User: The target is a PadR-family transcriptional regulator from Actinomycetes: MREFQRGVIRVHVLHHAEEEEIHGAWMTEELARHGYRISPGTLYPTLHRLEADGLLTSRQVVVDGRTRRLYRATDAGRAALAEDRAALAELAREVLGPHRSQWPRHGSTPADDAAAPIGNSRTSGGRSSDSGSR

The starting design is this 83-residue minibinder: NRRERREELEREARELFVRINSQLGIFFRRLQRMERRLRASGRFSPEEIERKVDRAARRFLRSLRPDLRRYLELERELRALAQ

Folding the sequences together gives this model.
């Protein structure tokens, strides 16, 4: 989970830094808009790691009398984001394939839920896009 | 015009990608919490917990089909415009 959460932060940062320079405070608000409330203690080390890995570059500027560090995606960062976009397209093809490929295709072949006692959800609708945004 | 159409589709595809990726992240956090709660309860074997988590993941992926379909449609349209 920690690795996956880092991947979501990476995607948002690179996505916006590809189009324009961004700064940490703005990125915090943007992540919150997508349901990712993140502390400065998590966001700024992530920005620094992306820069150390060569995916971002930065410069300091004065904005409204305050020094801010502005980040921009490098060519390597753009390539990494392109790989992430391609991976989503691969997932989409798996999920939507003609034979409805098993999900996950290389994950466990889960036993059916018949043995689950209480809490086994068979709710109609089946969509889980709700409460996940917290 | 063709340039305006391409730019509109690219913007939609970028926004859709971010939205789908965010939904995956939120859902995987929920799965991790679910697994931890089930394990802490002491009521289920590890195999039963795995099955419950897998079923939830399958339901979630099915709910993403409309967005995933639109994402692939955008990919095809953009490829056609780049010919």
């Amino acid at each position: 989970m920690r690795e996956f959460q880092r991947g979501v932060i990476r995607v948002h940062v690179l996505h916006h830094a590809e189009e324009e320079e961004i700064h940490g405070a703005w990125m915090t608000e943007e992540l919150a808009r997508h349901g990712y409330r993140i502390s400065p203690g998590t966001l700024y080390p992530t920005l620094h790691r992306l820069e150390a890995d060569g995916l971002l570059t930065s410069r300091q500027v004065v904005v409204d009398g305050r020094t801010r560090r502005l980040y921009r995606a490098t060519d390597a960062g753009r390539a990494a984001l392109a790989e992430d976009r391609a991976a989503l397209a691969e997932l989409a093809r798996e999920v939507l394939g003609p034979h409805r490929s098993q999900w996950p295709r290389h994950g466990s072949t889960p036993a059916d839920d018949a043995a689950a006692p209480i809490g086994n959800s068979r709710t109609s609708g089946g969509r889980s896009s709700d409460s996940g945004s917290r | 015009n063709r340039r305006e159409r391409r730019e509109e589709l690219e913007r939609e595809a970028r926004e859709l990608f971010v939205r789908i990726n965010s939904q995956l992240g939120i859902f995987f956090r929920r799965l991790q919490r679910m697994e931890r709660r089930l394990r802490a309860s002491g009521r289920f074997s590890p195999e039963e917990i795995e099955r419950k988590v897998d079923r939830a993941a399958r339901r979630f992926l099915r709910s993403l089909r409309p967005d995933l379909r639109r994402y692939l449609e955008l990919e095809r349209e953009l490829r056609a415009l780049a010919q």

How does it sit?

Advisor: It lays two helices on the target. On the first, Phe17 nestles among target Val11, Leu81, Asp84, Arg85 and Leu88, while Arg14 forms a salt bridge with target Glu19. On the second, Leu68, Tyr71 and Leu72 cover the target helix from Arg85 to Leu96, and Glu75 pairs with target Arg93. All structures and outcomes here are computed predictions, untested by experiment.

User: With that design as the reference, would the Leu24Met/Ser63Ala mutant be preferred?

Advisor: No; neither is predicted to bind better. Met24 rests on target Phe4, which leucine only grazed, and position 63 stays off the interface. The closer contact brings no net gain.

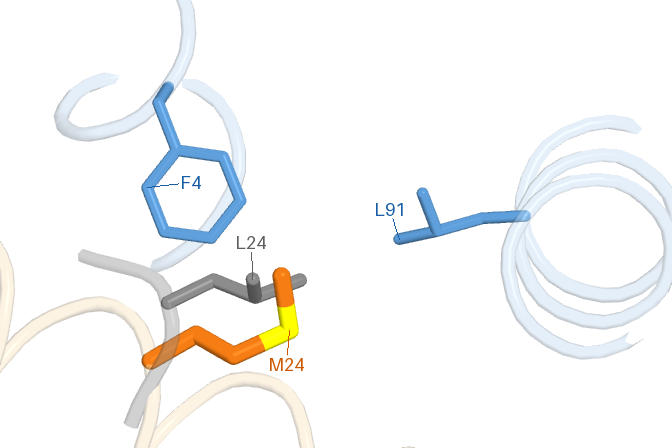
Leu24Met near target Phe4 and Leu91, with the old side chain gray, the new one orange and target residues blue. These views use one predicted model apiece and draw its polar contacts as dashes; the text counts only contacts that most of the models share.

User: Is Arg43Val/Phe44Leu/Arg55Asn/Arg65Leu affinity-enhancing, affinity-reducing or neutral?

Advisor: Affinity-reducing, by prediction. Only position 65 touches the target. Leucine keeps the contact with target Leu96 and removes a positive charge near target Arg100, so the contacts don't explain the decline.

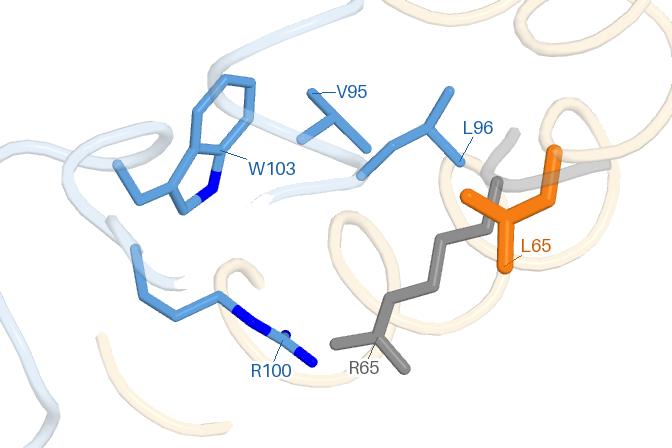
Arg65Leu with target Val95, Leu96 and Arg100.

User: Which direction does binding move with Arg14Gln/Gly25Met/Arg51Val/Glu75Trp?

Advisor: Sharply downward in the model. Gln14 and Trp75 give up the salt bridges to target Glu19 and Arg93, lying instead against target His15 and Arg85/Ala86/Ala89, respectively. Met25 reaches target Val8, and position 51 stays clear. The added packing may not repay two lost charge pairs.

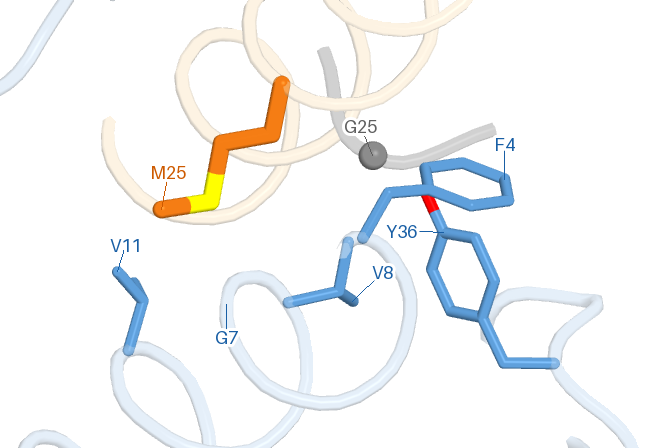
Gly25Met with target Phe4, Val8 and Tyr36.

User: Is Arg14His/Glu50Phe better, worse or a tie?

Advisor: Predicted worse. His14 trades the salt bridge for hydrogen bonds to target His12 and His15, while position 50 makes no contact. Binder residues 18, 21 and 22 each lose a contact, suggesting that the shifted first helix sits less well.

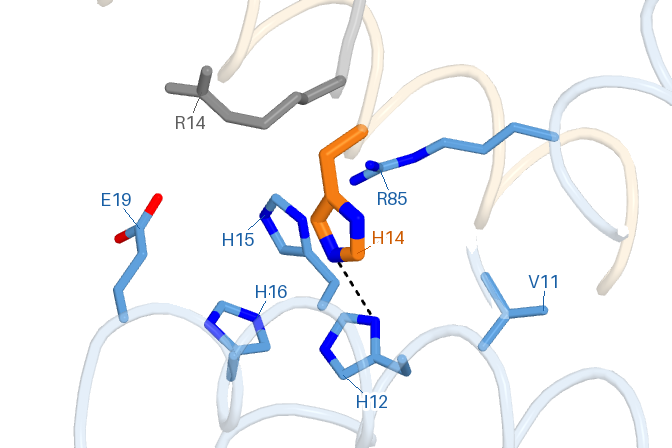
Arg14His with target His12, His15 and Glu19.

User: Would Arg65Phe/Tyr71Phe beat the reference?

Advisor: No, their predicted binding is about equal. Phe65 adds contact with target Val95. Phe71 loses the hydrogen bond to target Arg85's backbone but still covers target Leu88 and Ala89, so the hydroxyl looks dispensable here. Glu75's salt bridge also goes, as binder Glu10 gains one with target Arg85.

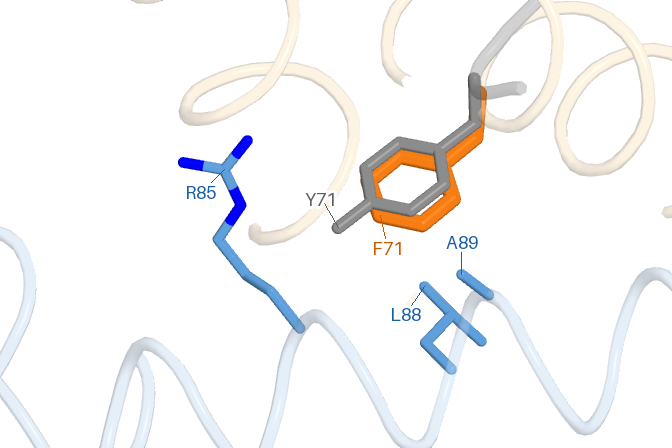
Tyr71Phe with target Arg85, Leu88 and Ala89.

User: How would you classify Asn21Asp/Phe44Met?

Advisor: As reducing predicted affinity. Asp21 meets target Val11 as asparagine did, and position 44 remains off the interface. Placing a charge against a hydrophobic side chain is a plausible cost.

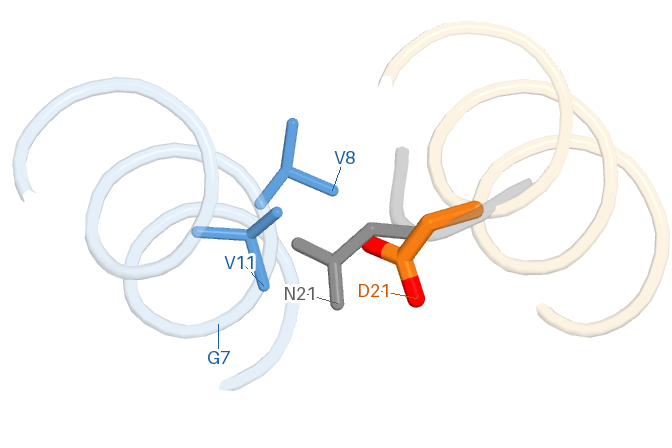
Asn21Asp with target Gly7, Val8 and Val11.

User: Where does Arg14Ala/Leu61Arg/Tyr71Leu/Leu72Met take binding?

Advisor: Far downward, by prediction. No reliable pose emerges, so the new contacts are unknown. The swaps remove Arg14's salt bridge, put a charge where Leu61 met target Trp103, and reshape both residues covering target Ala89. Blame cannot be divided among them.

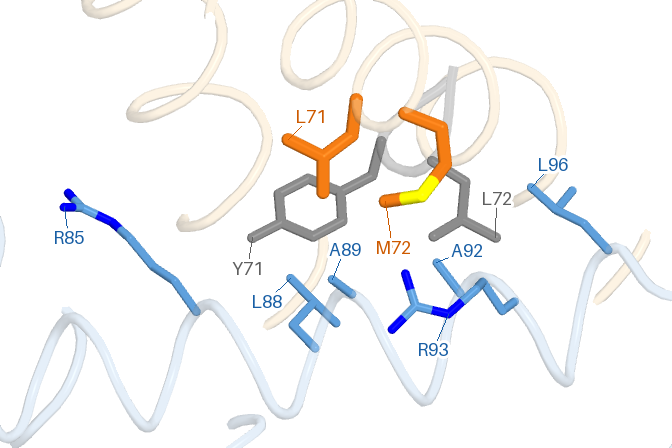
Tyr71Leu and Leu72Met with target Leu88, Ala89, Ala92 and Arg93.

User: What tag does Arg51Phe/Pro66Asn get?

Advisor: A predicted tie. Neither position touched the target before. Phe51 now reaches target Arg105, but this peripheral contact seems to add little.

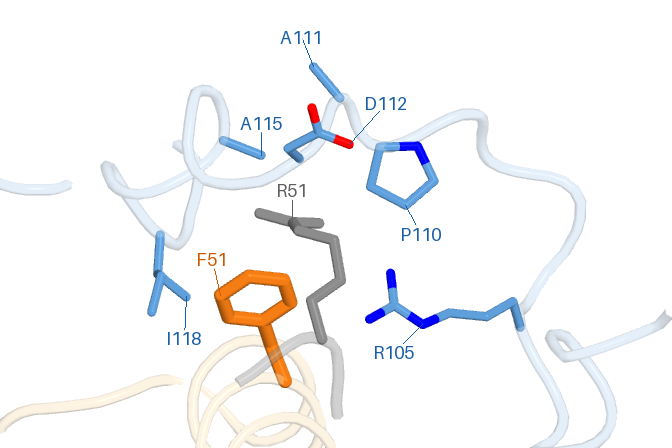
Arg51Phe with target Arg105 and Pro110.

User: Would Ala13Phe/Val18Leu be preferred over the reference?

Advisor: Yes, it is predicted to bind better and becomes the reference. Phe13 reaches target Arg85, which alanine did not. Leu18 keeps valine's contacts with target His12 and His15 and adds target Val11 and His34. Both larger side chains probably fill spare room, though their shares are unresolved.

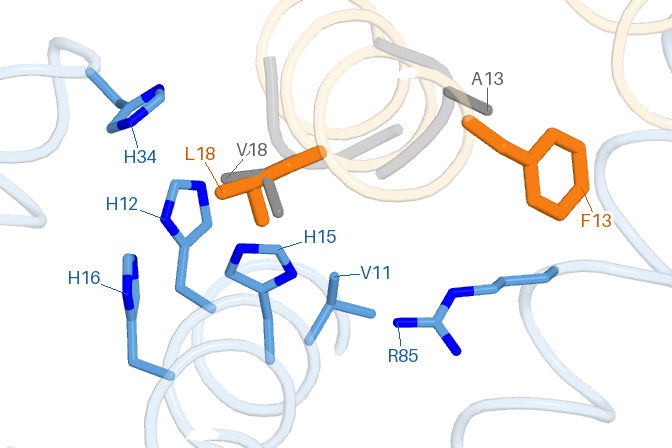
Ala13Phe and Val18Leu with target Val11, His12, His15, His34 and Arg85.

User: Does Arg30Asn/Leu68Phe enhance affinity, reduce it or leave it alone?

Advisor: It is predicted to be neutral. Position 30 makes no contact. Phe68 retains target Ala92, Val95 and Leu96 and adds target Leu91, so this hydrophobic patch apparently accepts a ring without rewarding it.

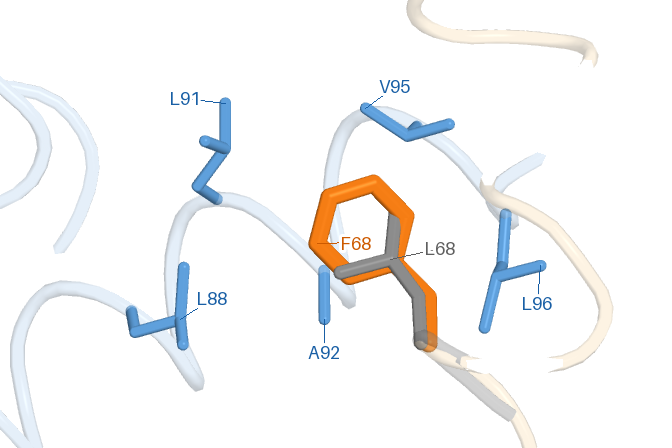
Leu68Phe with target Leu91, Ala92, Val95 and Leu96.

User: Which way does binding go with Asp54Glu/Arg62Trp?

Advisor: It stays flat in the model. Position 54 loses a faint contact with target Arg105, and Trp62 merely brushes target Val95, which arginine missed. Both appear marginal to the interface.

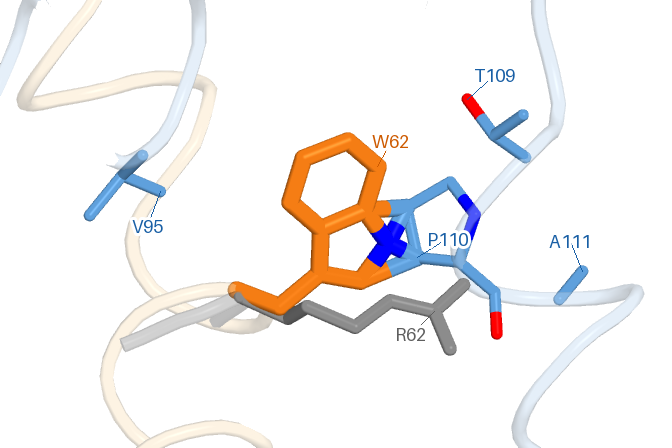
Arg62Trp near target Val95, with the old binder laid onto the new pose.

User: Better, worse or tie for Asn21Ile/Arg39Glu?

Advisor: Better by prediction, making it the new reference. Ile21 takes over asparagine's contact with target Val11, while position 39 stays away from the target. Together with the Asp21 mutant, this suggests a nonpolar preference at 21, though neither swap comes alone.

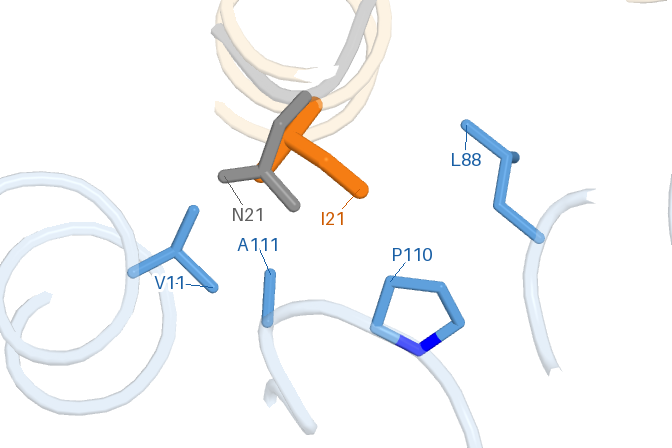
Asn21Ile with target Val11 and Leu88, the old binder laid onto the new pose.

User: Would Phe17Lys/Leu68Asp engage the target better?

Advisor: No, the reference is predicted to bind far better, and the mutant has no dependable pose. Phe17 filled the site between target Val11, Leu81 and Leu88, and Leu68 covered target Ala92, Val95 and Leu96. Charges probably suit these largely hydrophobic patches poorly.

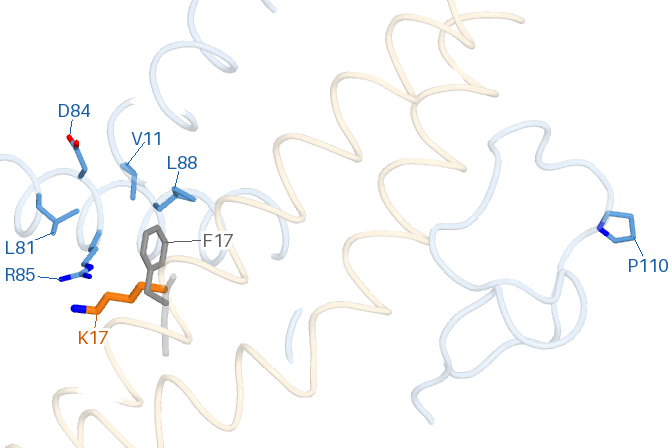
Phe17Lys with target Val11, Leu81, Asp84, Arg85 and Leu88.

User: Which class fits Arg14Lys/Arg29Asn/Leu61Met/Arg62Gln?

Advisor: Affinity-enhancing in the model, so it becomes the reference. Lys14 stays against target Arg85, despite their like charges, and loses arginine's salt bridge, which by now is with target Glu18. Position 29 trades a hydrogen bond to target Gly35's backbone for one to target Gln5. Met61 keeps target Val95 but leaves target Trp103, and position 62 makes no contact. These changes don't clearly explain the gain.

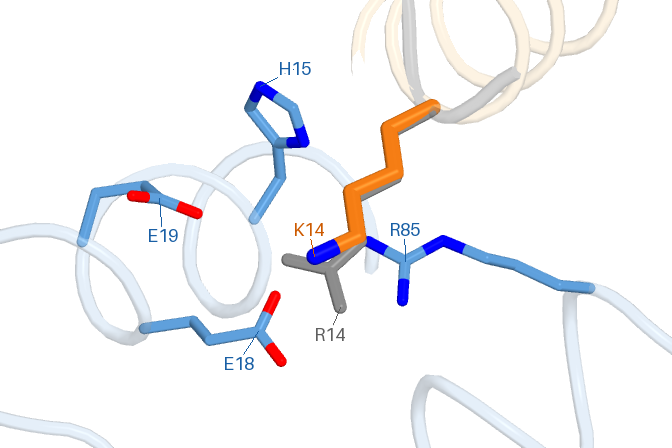
Arg14Lys with target His15, Glu18, Glu19 and Arg85.

User: How does binding move with Phe28Gly/Ala57Gly?

Advisor: Predicted binding stays level. Gly28 gives up the ring's contacts with target Met1 and Phe4, though binder Asn29 picks up target Met1. Position 57 has no contact either way. The ring seems to carry little of the interface.

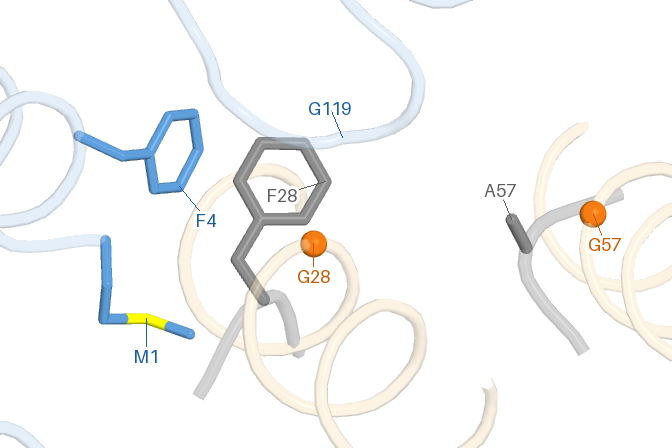
Phe28Gly and Ala57Gly with target Met1 and Phe4.

User: How would you tag Phe13Glu/Leu18Tyr/Phe28Leu/Glu75Asp?

Advisor: Worse, as predicted binding goes. Glu13 nearly loses target Arg85. Tyr18 hydrogen-bonds to target His12 and His16 but leaves target Val11. Leu28 keeps only target Phe4, and Asp75 preserves the salt bridge. Lost hydrophobic packing at 13 and 18 may outweigh the new polar contacts.

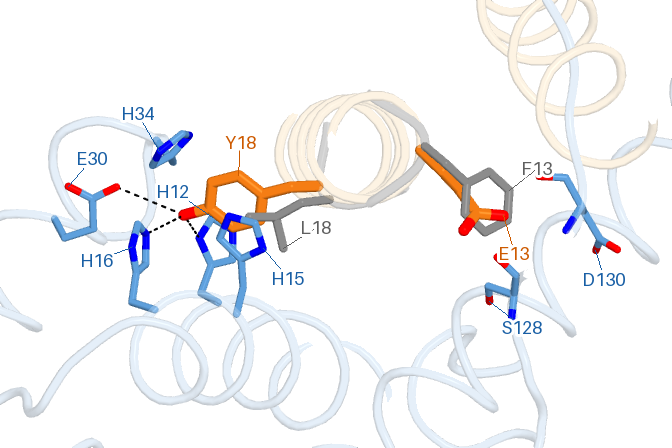
Leu18Tyr and Phe13Glu with target His12, His15, His16 and His34, the old binder laid onto the new pose.

User: Is Lys14His/Leu72Phe preferable to the reference?

Advisor: No, it is expected to bind far worse. His14 stays against target Arg85 and gains a hydrogen bond to it. Phe72 keeps target Arg93 but loses target Ala89 and Ala92, and Glu75's salt bridge breaks. The ring may fit this surface poorly, although histidine at 14 also appears in an earlier weaker mutant.

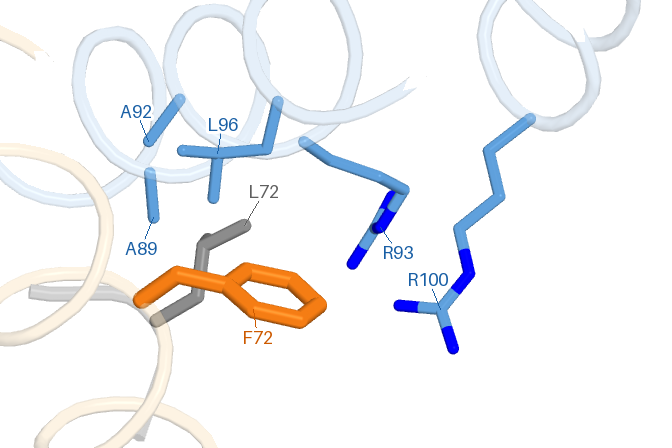
Leu72Phe with target Ala89, Ala92 and Arg93, the old binder laid onto the new pose.

User: How does Gln32Asp/Ala57Gly classify?

Advisor: Neutral for predicted affinity. Asp32 touches target Met1 as glutamine did, and Gly57 now just skims target Trp103. These edge positions seem tolerant.

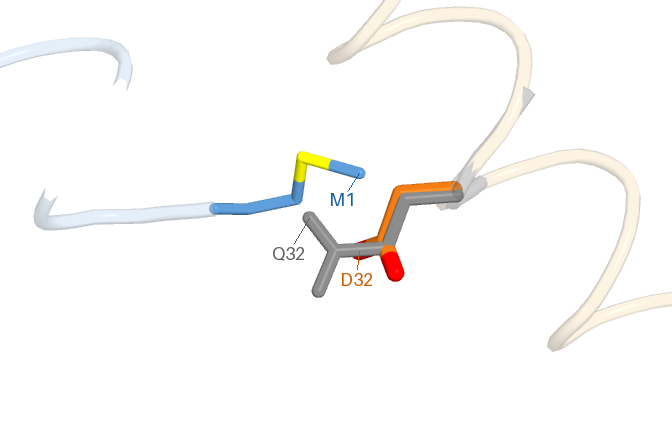
Gln32Asp with target Met1, the old binder laid onto the new pose.

User: Which design comes out best?

Advisor: The one carrying Ala13Phe/Arg14Lys/Val18Leu/Asn21Ile/Arg29Asn/Arg39Glu/Leu61Met/Arg62Gln. It is predicted to bind far better than the start, with a confidently modelled interface.

Its sequence is: NRRERREELEREFKELFLRIISQLGIFFNRLQRMERRLEASGRFSPEEIERKVDRAARRFMQSLRPDLRRYLELERELRALAQ

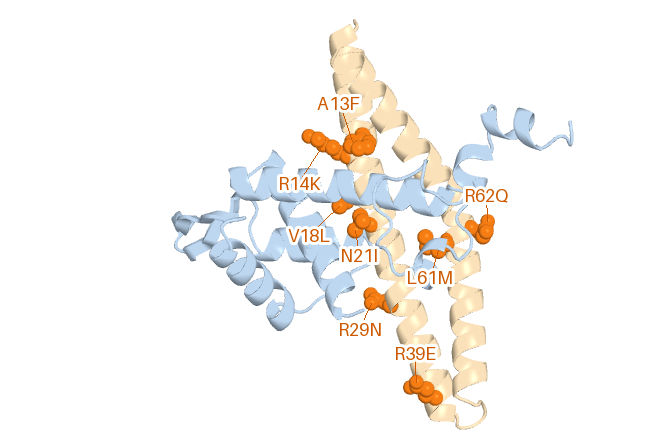
The final complex, with the target pale blue, the binder pale orange and side chains that differ from the start as orange spheres.

User: What does this target want from a binder?

Advisor: The predictions favor hydrophobic packing from both helices, though combined swaps make each position's role an inference. On the first helix, they favor Phe17 between target Val11 and Leu88, aliphatic Leu18 and Ile21 against target Val11, and Phe13 on target Arg85. Position 14 does best with a long, positive side chain, even without a salt bridge.

On the second, they favor leucine or phenylalanine at 68 over target Val95 and Leu96, an aromatic ring at 71 over target Leu88 and Ala89, and leucine at 72 against target Ala89 and Ala92. Glu75 suits target Arg93, although one mutant loses that pairing at no net cost.

They disfavor charges at 17, 21 and 68, histidine, glutamine or alanine at 14, and probably a ring at 72. Extra contacts at the rim bring little predicted benefit.